The target is the flagellar export chaperone FliS from Gemmataceae: MNPYRRYQQQSEPATGWTRMDLLLALYDKALERLDKAEAALQARDQAGAVTLLLKAQQIVMALAEGVRVEVNPEVNGNILRLYEYAAHELARADLEGVGNVRKVLRTLREGFEAVRAEGNAMERDGRLTPMSHAAVVAATA

The starting design is a 67-residue minibinder: GVREKIISVIEKIKKLFDADPGKYSPEEHASYKKLVDEFKKADKDGDEKKLERVLQNLKYLAVLTDN

This is the structural model for those sequences.
Amino acid sequence: MNPYRRYQQQSEPATGWTRMDLLLALYDKALERLDKAEAALQARDQAGAVTLLLKAQQIVMALAEGVRVEVNPEVNGNILRLYEYAAHELARADLEGVGNVRKVLRTLREGFEAVRAEGNAMERDGRLTPMSHAAVVAATA
Amino acid sequence: GVREKIISVIEKIKKLFDADPGKYSPEEHASYKKLVDEFKKADKDGDEKKLERVLQNLKYLAVLTDN
């Protein structure tokens, strides 16, 4: 294994995230905050856990705001209900809520990841990339 | 309107980057520059749908970078 593989890839110019890459980055950050909140709860650091869970909830709320229900009401409506459920479970501030939200975010992230290449190709072609790509992902899961 | 909202979010992210540039990755900096460029083009073209998309992506970036 080449231990400098990451360095070689990082020598390339940063080109900025596509819309899909930015969306996936939000999921990764939320999941990271869940992992840290879980560790805080296990260490009996309730205040630290609550701080991290509020930050995860801010990401969930931003994701919910970005959903265009009118574009695909059935699928995007389901996605909104999942974000609402996640926000509710985050408010529990306990290990069960963290686990429930992690499952939701991993499922949605997996779906978006599956169409990442298509979404990125559409953006490179200059086409408008609506949240309907997220809806297609949910329909295939 | 939407232009004023975009400018507001751009200023918010710029303040975060200026305060601690090393805290943010090259990709975060590049993503900001790309979105500002997309705003300028969409504004020049009068493309309101692209302006709405840019605003949403800027809000995503703002939430991602606001620790």

The site combines a target loop, A14 to T18, with a helical surface where L22, L26, I59, A62 and L63 lie among charged residues such as R19, K29 and E65. The binder sets its second helix against the loop and its third against the helical surface. All structures and binding effects described here are computed, and none is measured. Each mutant is built on, and compared with, the working design, meaning the best design so far.

We begin with P26V, in the binder's second helix, where proline only grazes target A14. With this substitution, the complex is predicted to stay as stable as before. Valine finds no lasting contact, which suggests that the position contributes little. The working design keeps proline.

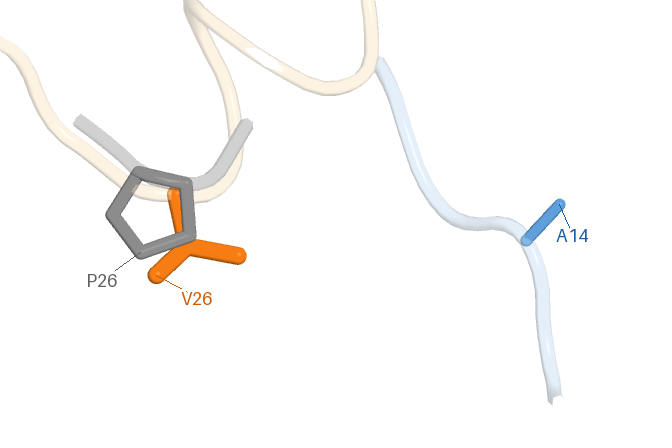
P26V beside target A14, with the old side chain in gray, the new one in orange and the target in blue. In every panel, a dashed line is a polar contact in that particular model; the text goes by what most predictions agree on, which may be fewer bonds.

K34E reverses a charge on the same helix. The lysine rests against target G16, hydrogen-bonds to the W17 backbone and forms a salt bridge with E123. Predicted binding goes down. Glutamate makes only a hydrogen bond to the G16 backbone, and its inability to pair with the acidic E123 is a likely cause.

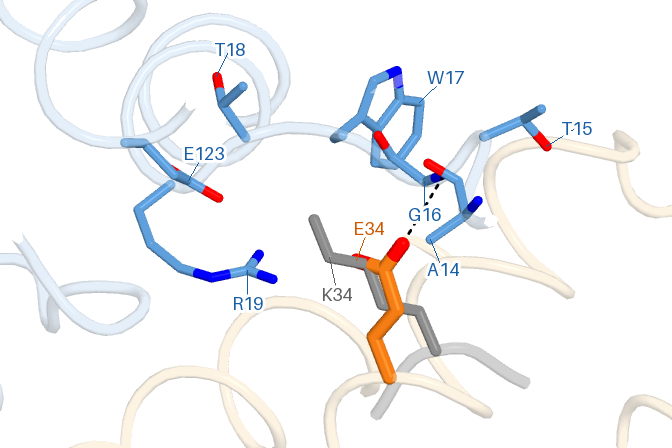
K34E with target G16, W17 and E123.

On the third helix, Q56Y replaces a glutamine that lies against target G66. As a result, modelled affinity is lost. Tyrosine merely brushes E65 and G66, perhaps because a rigid ring cannot settle where the flexible glutamine does.

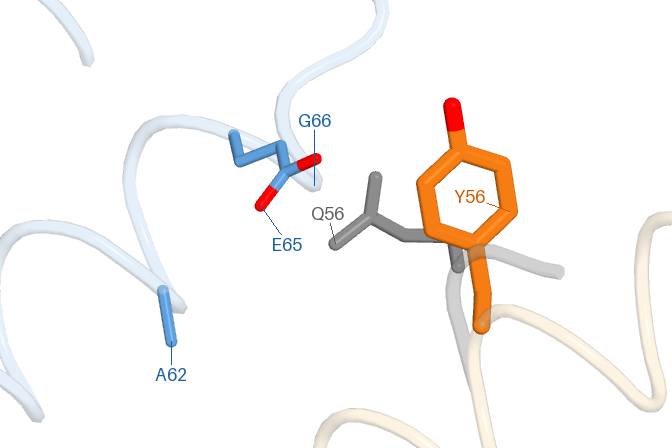
Q56Y with target A62, E65 and G66.

Next comes V63W, at a third-helix valine that nestles against target I59 and A62. This mutant is expected to be a far looser binder than the working design. Tryptophan meets Q58 and A62 but leaves I59, and the binder shifts: its L61 reaches target W17 while its Q56 leaves target G66. The large ring probably does not fit the valine's space.

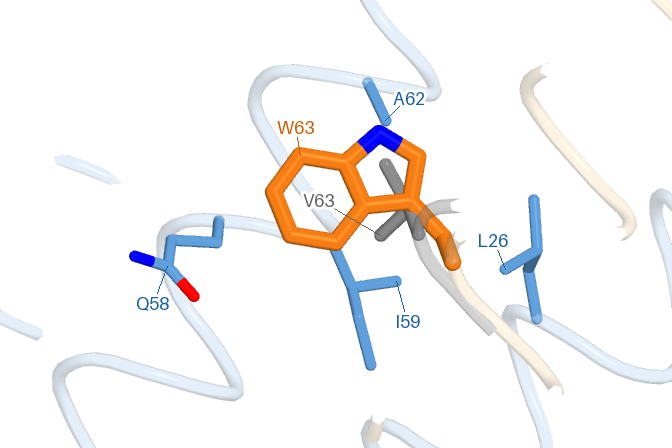
V63W with target Q58, I59 and A62.

Q56F returns to the glutamine beside target G66. Owing to this substitution, the modelled complex weakens greatly. No reliable arrangement emerges for the mutant, so contacts cannot explain the loss.

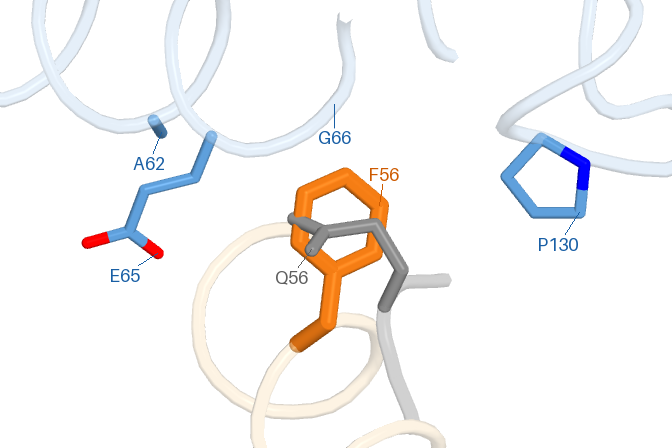
Q56F with target A62, E65, G66 and P130.

L64R puts a charge on the third helix, where leucine touches target W17, A25, L26 and K29. Computed binding falls. Arginine keeps those neighbors and adds a hydrogen bond to the A25 backbone, but its positive charge sits near that of K29. Repulsion, together with the cost of shielding a charge from water, plausibly outweighs the new bond.

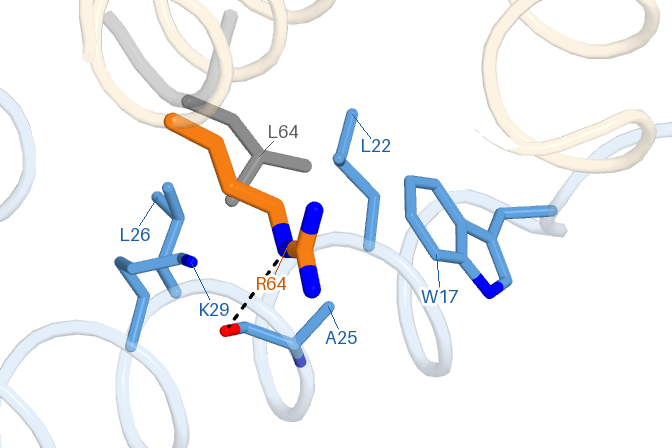
L64R with target W17, A25, L26 and K29.

P26A revisits the proline that skims target A14. Predicted affinity is neither gained nor lost. Alanine touches A14 just as lightly. Elsewhere, binder E27 bonds to the target W17 backbone and the backbone of binder D66 to target R33, while binder N57 stops resting on target R19. These shifts apparently amount to little, and proline stays.

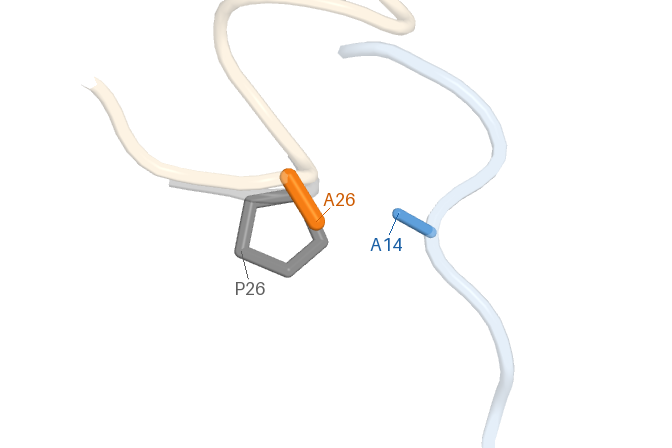
P26A beside target A14.

S31T adds a methyl group to a second-helix serine that hydrogen-bonds to the backbone of target W17. The result is predicted to be a tighter binder than the working design. Threonine preserves the bond and also presses against W17, and the backbone of binder D66 gains a bond to target R33. Adding nonpolar surface while keeping the hydroxyl may be what helps. S31T enters the working design.

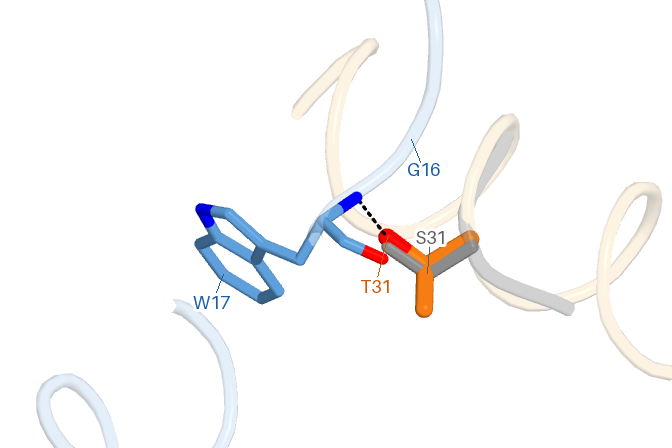
S31T with target G16 and W17.

One helical turn away, E27T shortens a glutamate that lies against target G16 and W17 and bonds to the G16 backbone. The modelled complex holds about as well as before. Threonine retains only the W17 contact, while binder Y60 picks up target L23. The bond to G16 seems dispensable, or its loss is offset. The working design keeps E27.

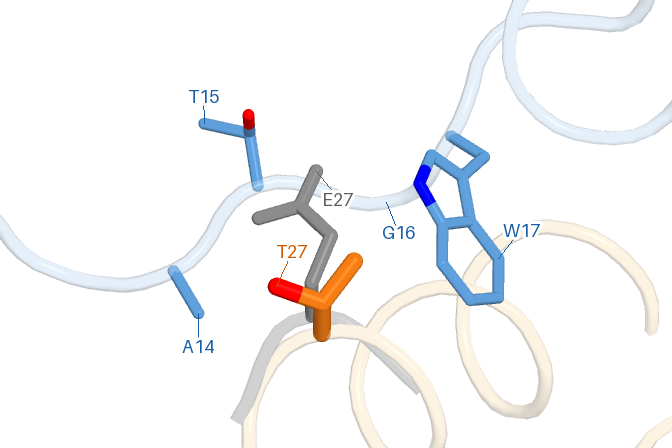
E27T with the target loop from A14 to W17.

D66W sits at the end of the third helix, where the aspartate's backbone bonds to target R33. Predicted binding stays about level. Tryptophan only skims K55 and Q58. Binder Y60 trades target A62 for L23, and binder V63 and N67 reach target L26 and K29, respectively. The ring probably buries too little surface to matter, and D66 is retained.

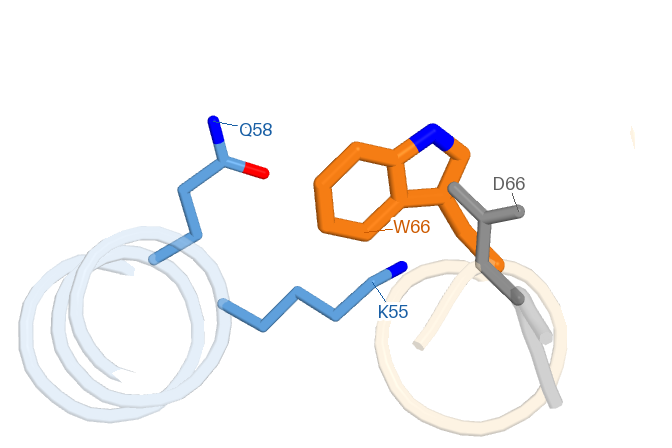
D66W with target K55 and Q58.

L64W enlarges the leucine that sits among target W17, A25, L26 and K29. As a result, computed affinity is gained. Tryptophan keeps these partners, and its backbone hydrogen-bonds to K29. Binder K59 gains contact with target E65, and binder Y60 with target L23 and L63, although binder D66 loses its bond to target R33. A broad, uncharged ring likely covers this patch more fully than leucine, without arginine's charge penalty. The working design is now S31T/L64W.

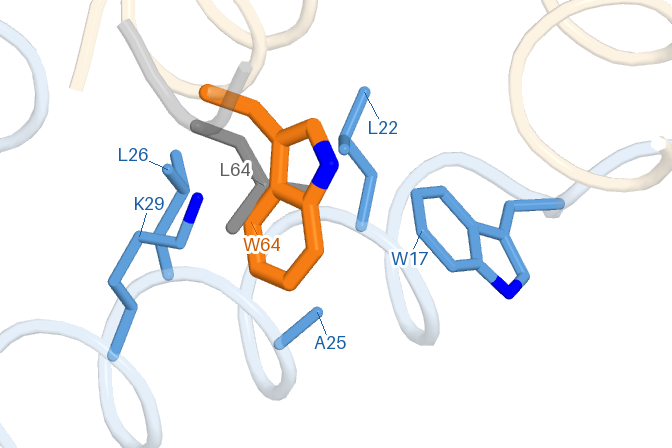
L64W with target W17, A25, L26 and K29.

Y60A trims a third-helix tyrosine that hydrogen-bonds to target R19 and lies against R19, L22, L23, L26 and L63. This mutant is expected to bind far more loosely than the working design. Alanine reaches only L22, and binder K59 no longer leans on target E65. Removing the ring presumably leaves the target's cluster of leucines poorly covered.

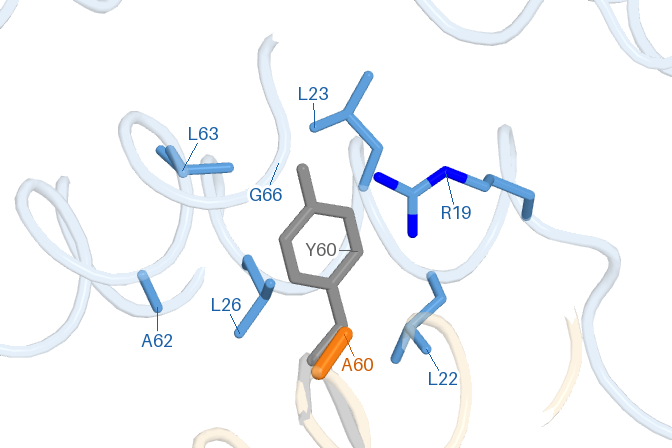
Y60A with target R19, L22, L23, L26 and L63.

In the second helix, A30F replaces an alanine tucked against target A14 and T15. Owing to the change, the complex is predicted to weaken sharply. Phenylalanine holds no stable contact. Some packing appears elsewhere, against target W17 and L22, but binder K34 loses its salt bridge to target E123 and binder N67 its backbone bond to target K55. The loop seems to leave too little room for a ring.

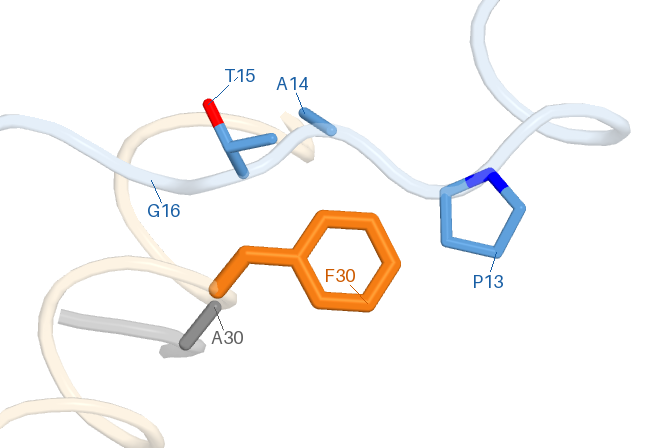
A30F with the target stretch from P13 to G16.

N67S alters the binder's C-terminal residue. The asparagine touches target K29, K55 and I59, and both its backbone and its side chain hydrogen-bond with R33 and K55. Modelled binding drops steeply. Serine keeps only the I59 contact and its backbone bond to R33, and renewed packing of binder T31 against target W17 does not compensate. Serine is probably too short to reproduce the amide's network.

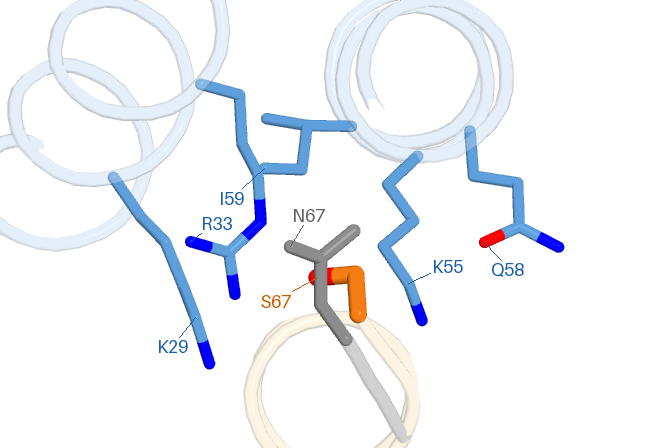
N67S with target K29, R33, K55 and I59.

V63Y changes the valine seated on target I59 and A62. As a result, much predicted affinity is lost. Tyrosine touches only A62, and although binder L61 gains target L22, binder N67 loses its hold on target K55. As with tryptophan here, extra bulk appears to cost the I59 contact and unsettle nearby residues.

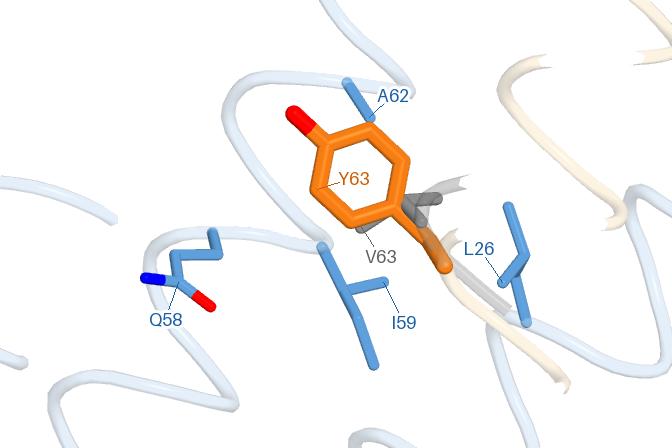
V63Y with target L26, Q58, I59 and A62.

K34S puts a small, neutral residue in place of the lysine that bonds to the target W17 backbone and pairs with E123. The mutant is computed to be a looser binder than the working design. Serine has no persistent partner, and binder K59 loses its packing against target E65. Since both serine and glutamate fall short, the lysine's reach and positive charge likely matter.

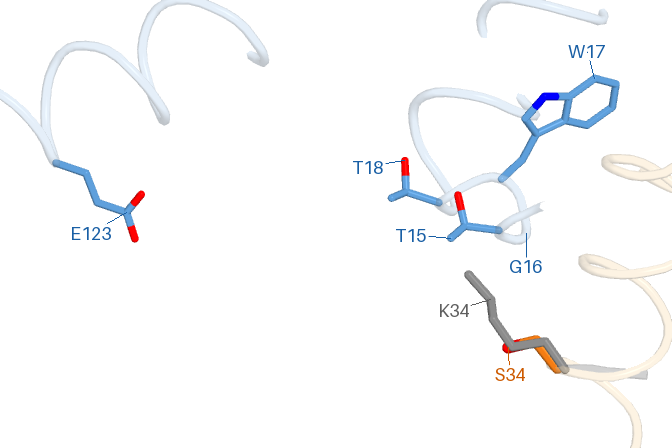
K34S with target G16, W17 and E123.

Y60W exchanges one aromatic residue for another, at the tyrosine that bonds to target R19 and touches R19, L22, L23, L26 and L63. Owing to this substitution, the modelled complex strengthens. Tryptophan keeps that packing, extends it to A62 and G66, and hydrogen-bonds to the A62 backbone instead of R19. Binder K59 loses its packing against target E65, but wider coverage of the nonpolar surface probably more than repays this. Y60W joins the working design.

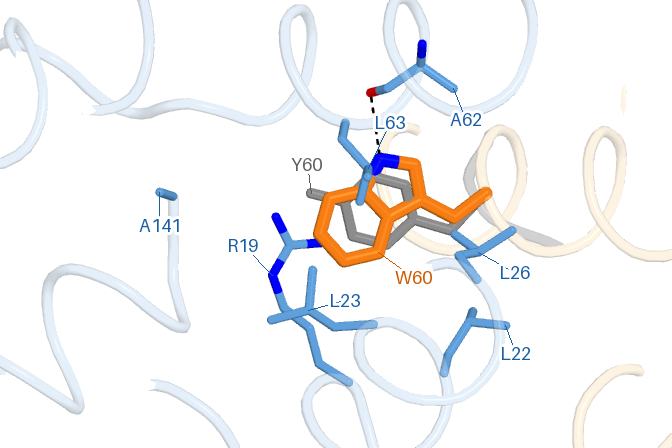
Y60W with target R19, L22, L23, L26, A62 and L63.

W60E places an acid where tryptophan spans the target surface from R19 across the leucines to A62 and G66. Predicted binding goes down a long way. Glutamate forms a salt bridge with R19 but otherwise touches only L22 and L26. Binder Q56 gains a bond to the target A62 backbone, while binder N57 loses its bond to target R19. As with alanine, the likely problem is lost nonpolar coverage, which a charge pair does not replace.

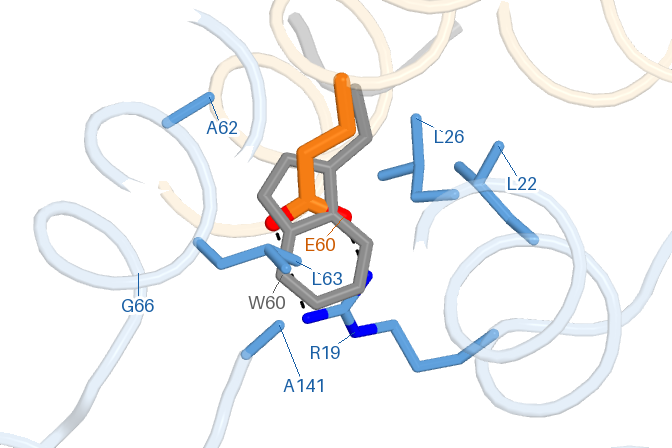
W60E with target R19, L22, L26, A62, L63 and G66.

The best design overall is S31T/Y60W/L64W, predicted to bind far better than the starting design and with a confidently modelled interface: GVREKIISVIEKIKKLFDADPGKYSPEEHATYKKLVDEFKKADKDGDEKKLERVLQNLKWLAVWTDN

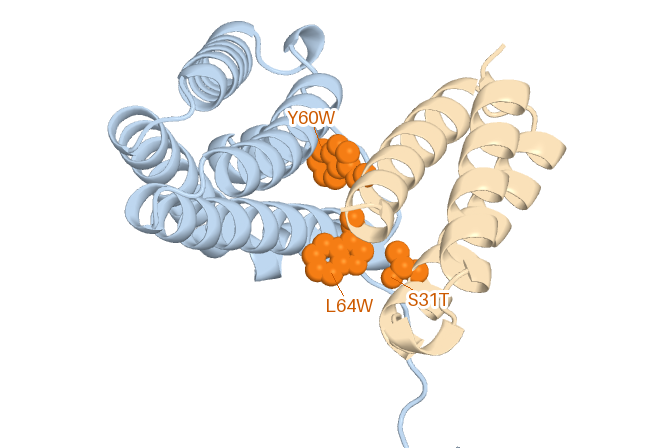
The whole final complex, with the target in pale blue, the binder in pale orange and the S31T/Y60W/L64W side chains as orange spheres.

Against this target, the predictions favor large, uncharged rings at binder positions 60 and 64. Tryptophan does best among the residues tried at each, covering the target's leucine cluster from position 60 and the patch of W17, A25, L26 and K29 from position 64. Between them, binder position 63 is best left a compact valine against target I59 and A62. Along the target loop, the predictions favor a small alanine at binder position 30 and a threonine at 31 that bonds to the W17 backbone. Polar anchors complete the interface: binder K34 pairs with target E123, and binder N67 bonds with target R33 and K55.

The changes to avoid in the binder, by these predictions, are aromatic rings at 30, 56 and 63, a small or acidic residue at 60, a positive charge at 64, and shorter side chains at 34 and 67. Positions 26, 27 and 66 tolerate the substitutions tried but gain nothing from them. Added bulk is expected to help where it extends existing contacts, and to hurt where it displaces a side chain that already fits.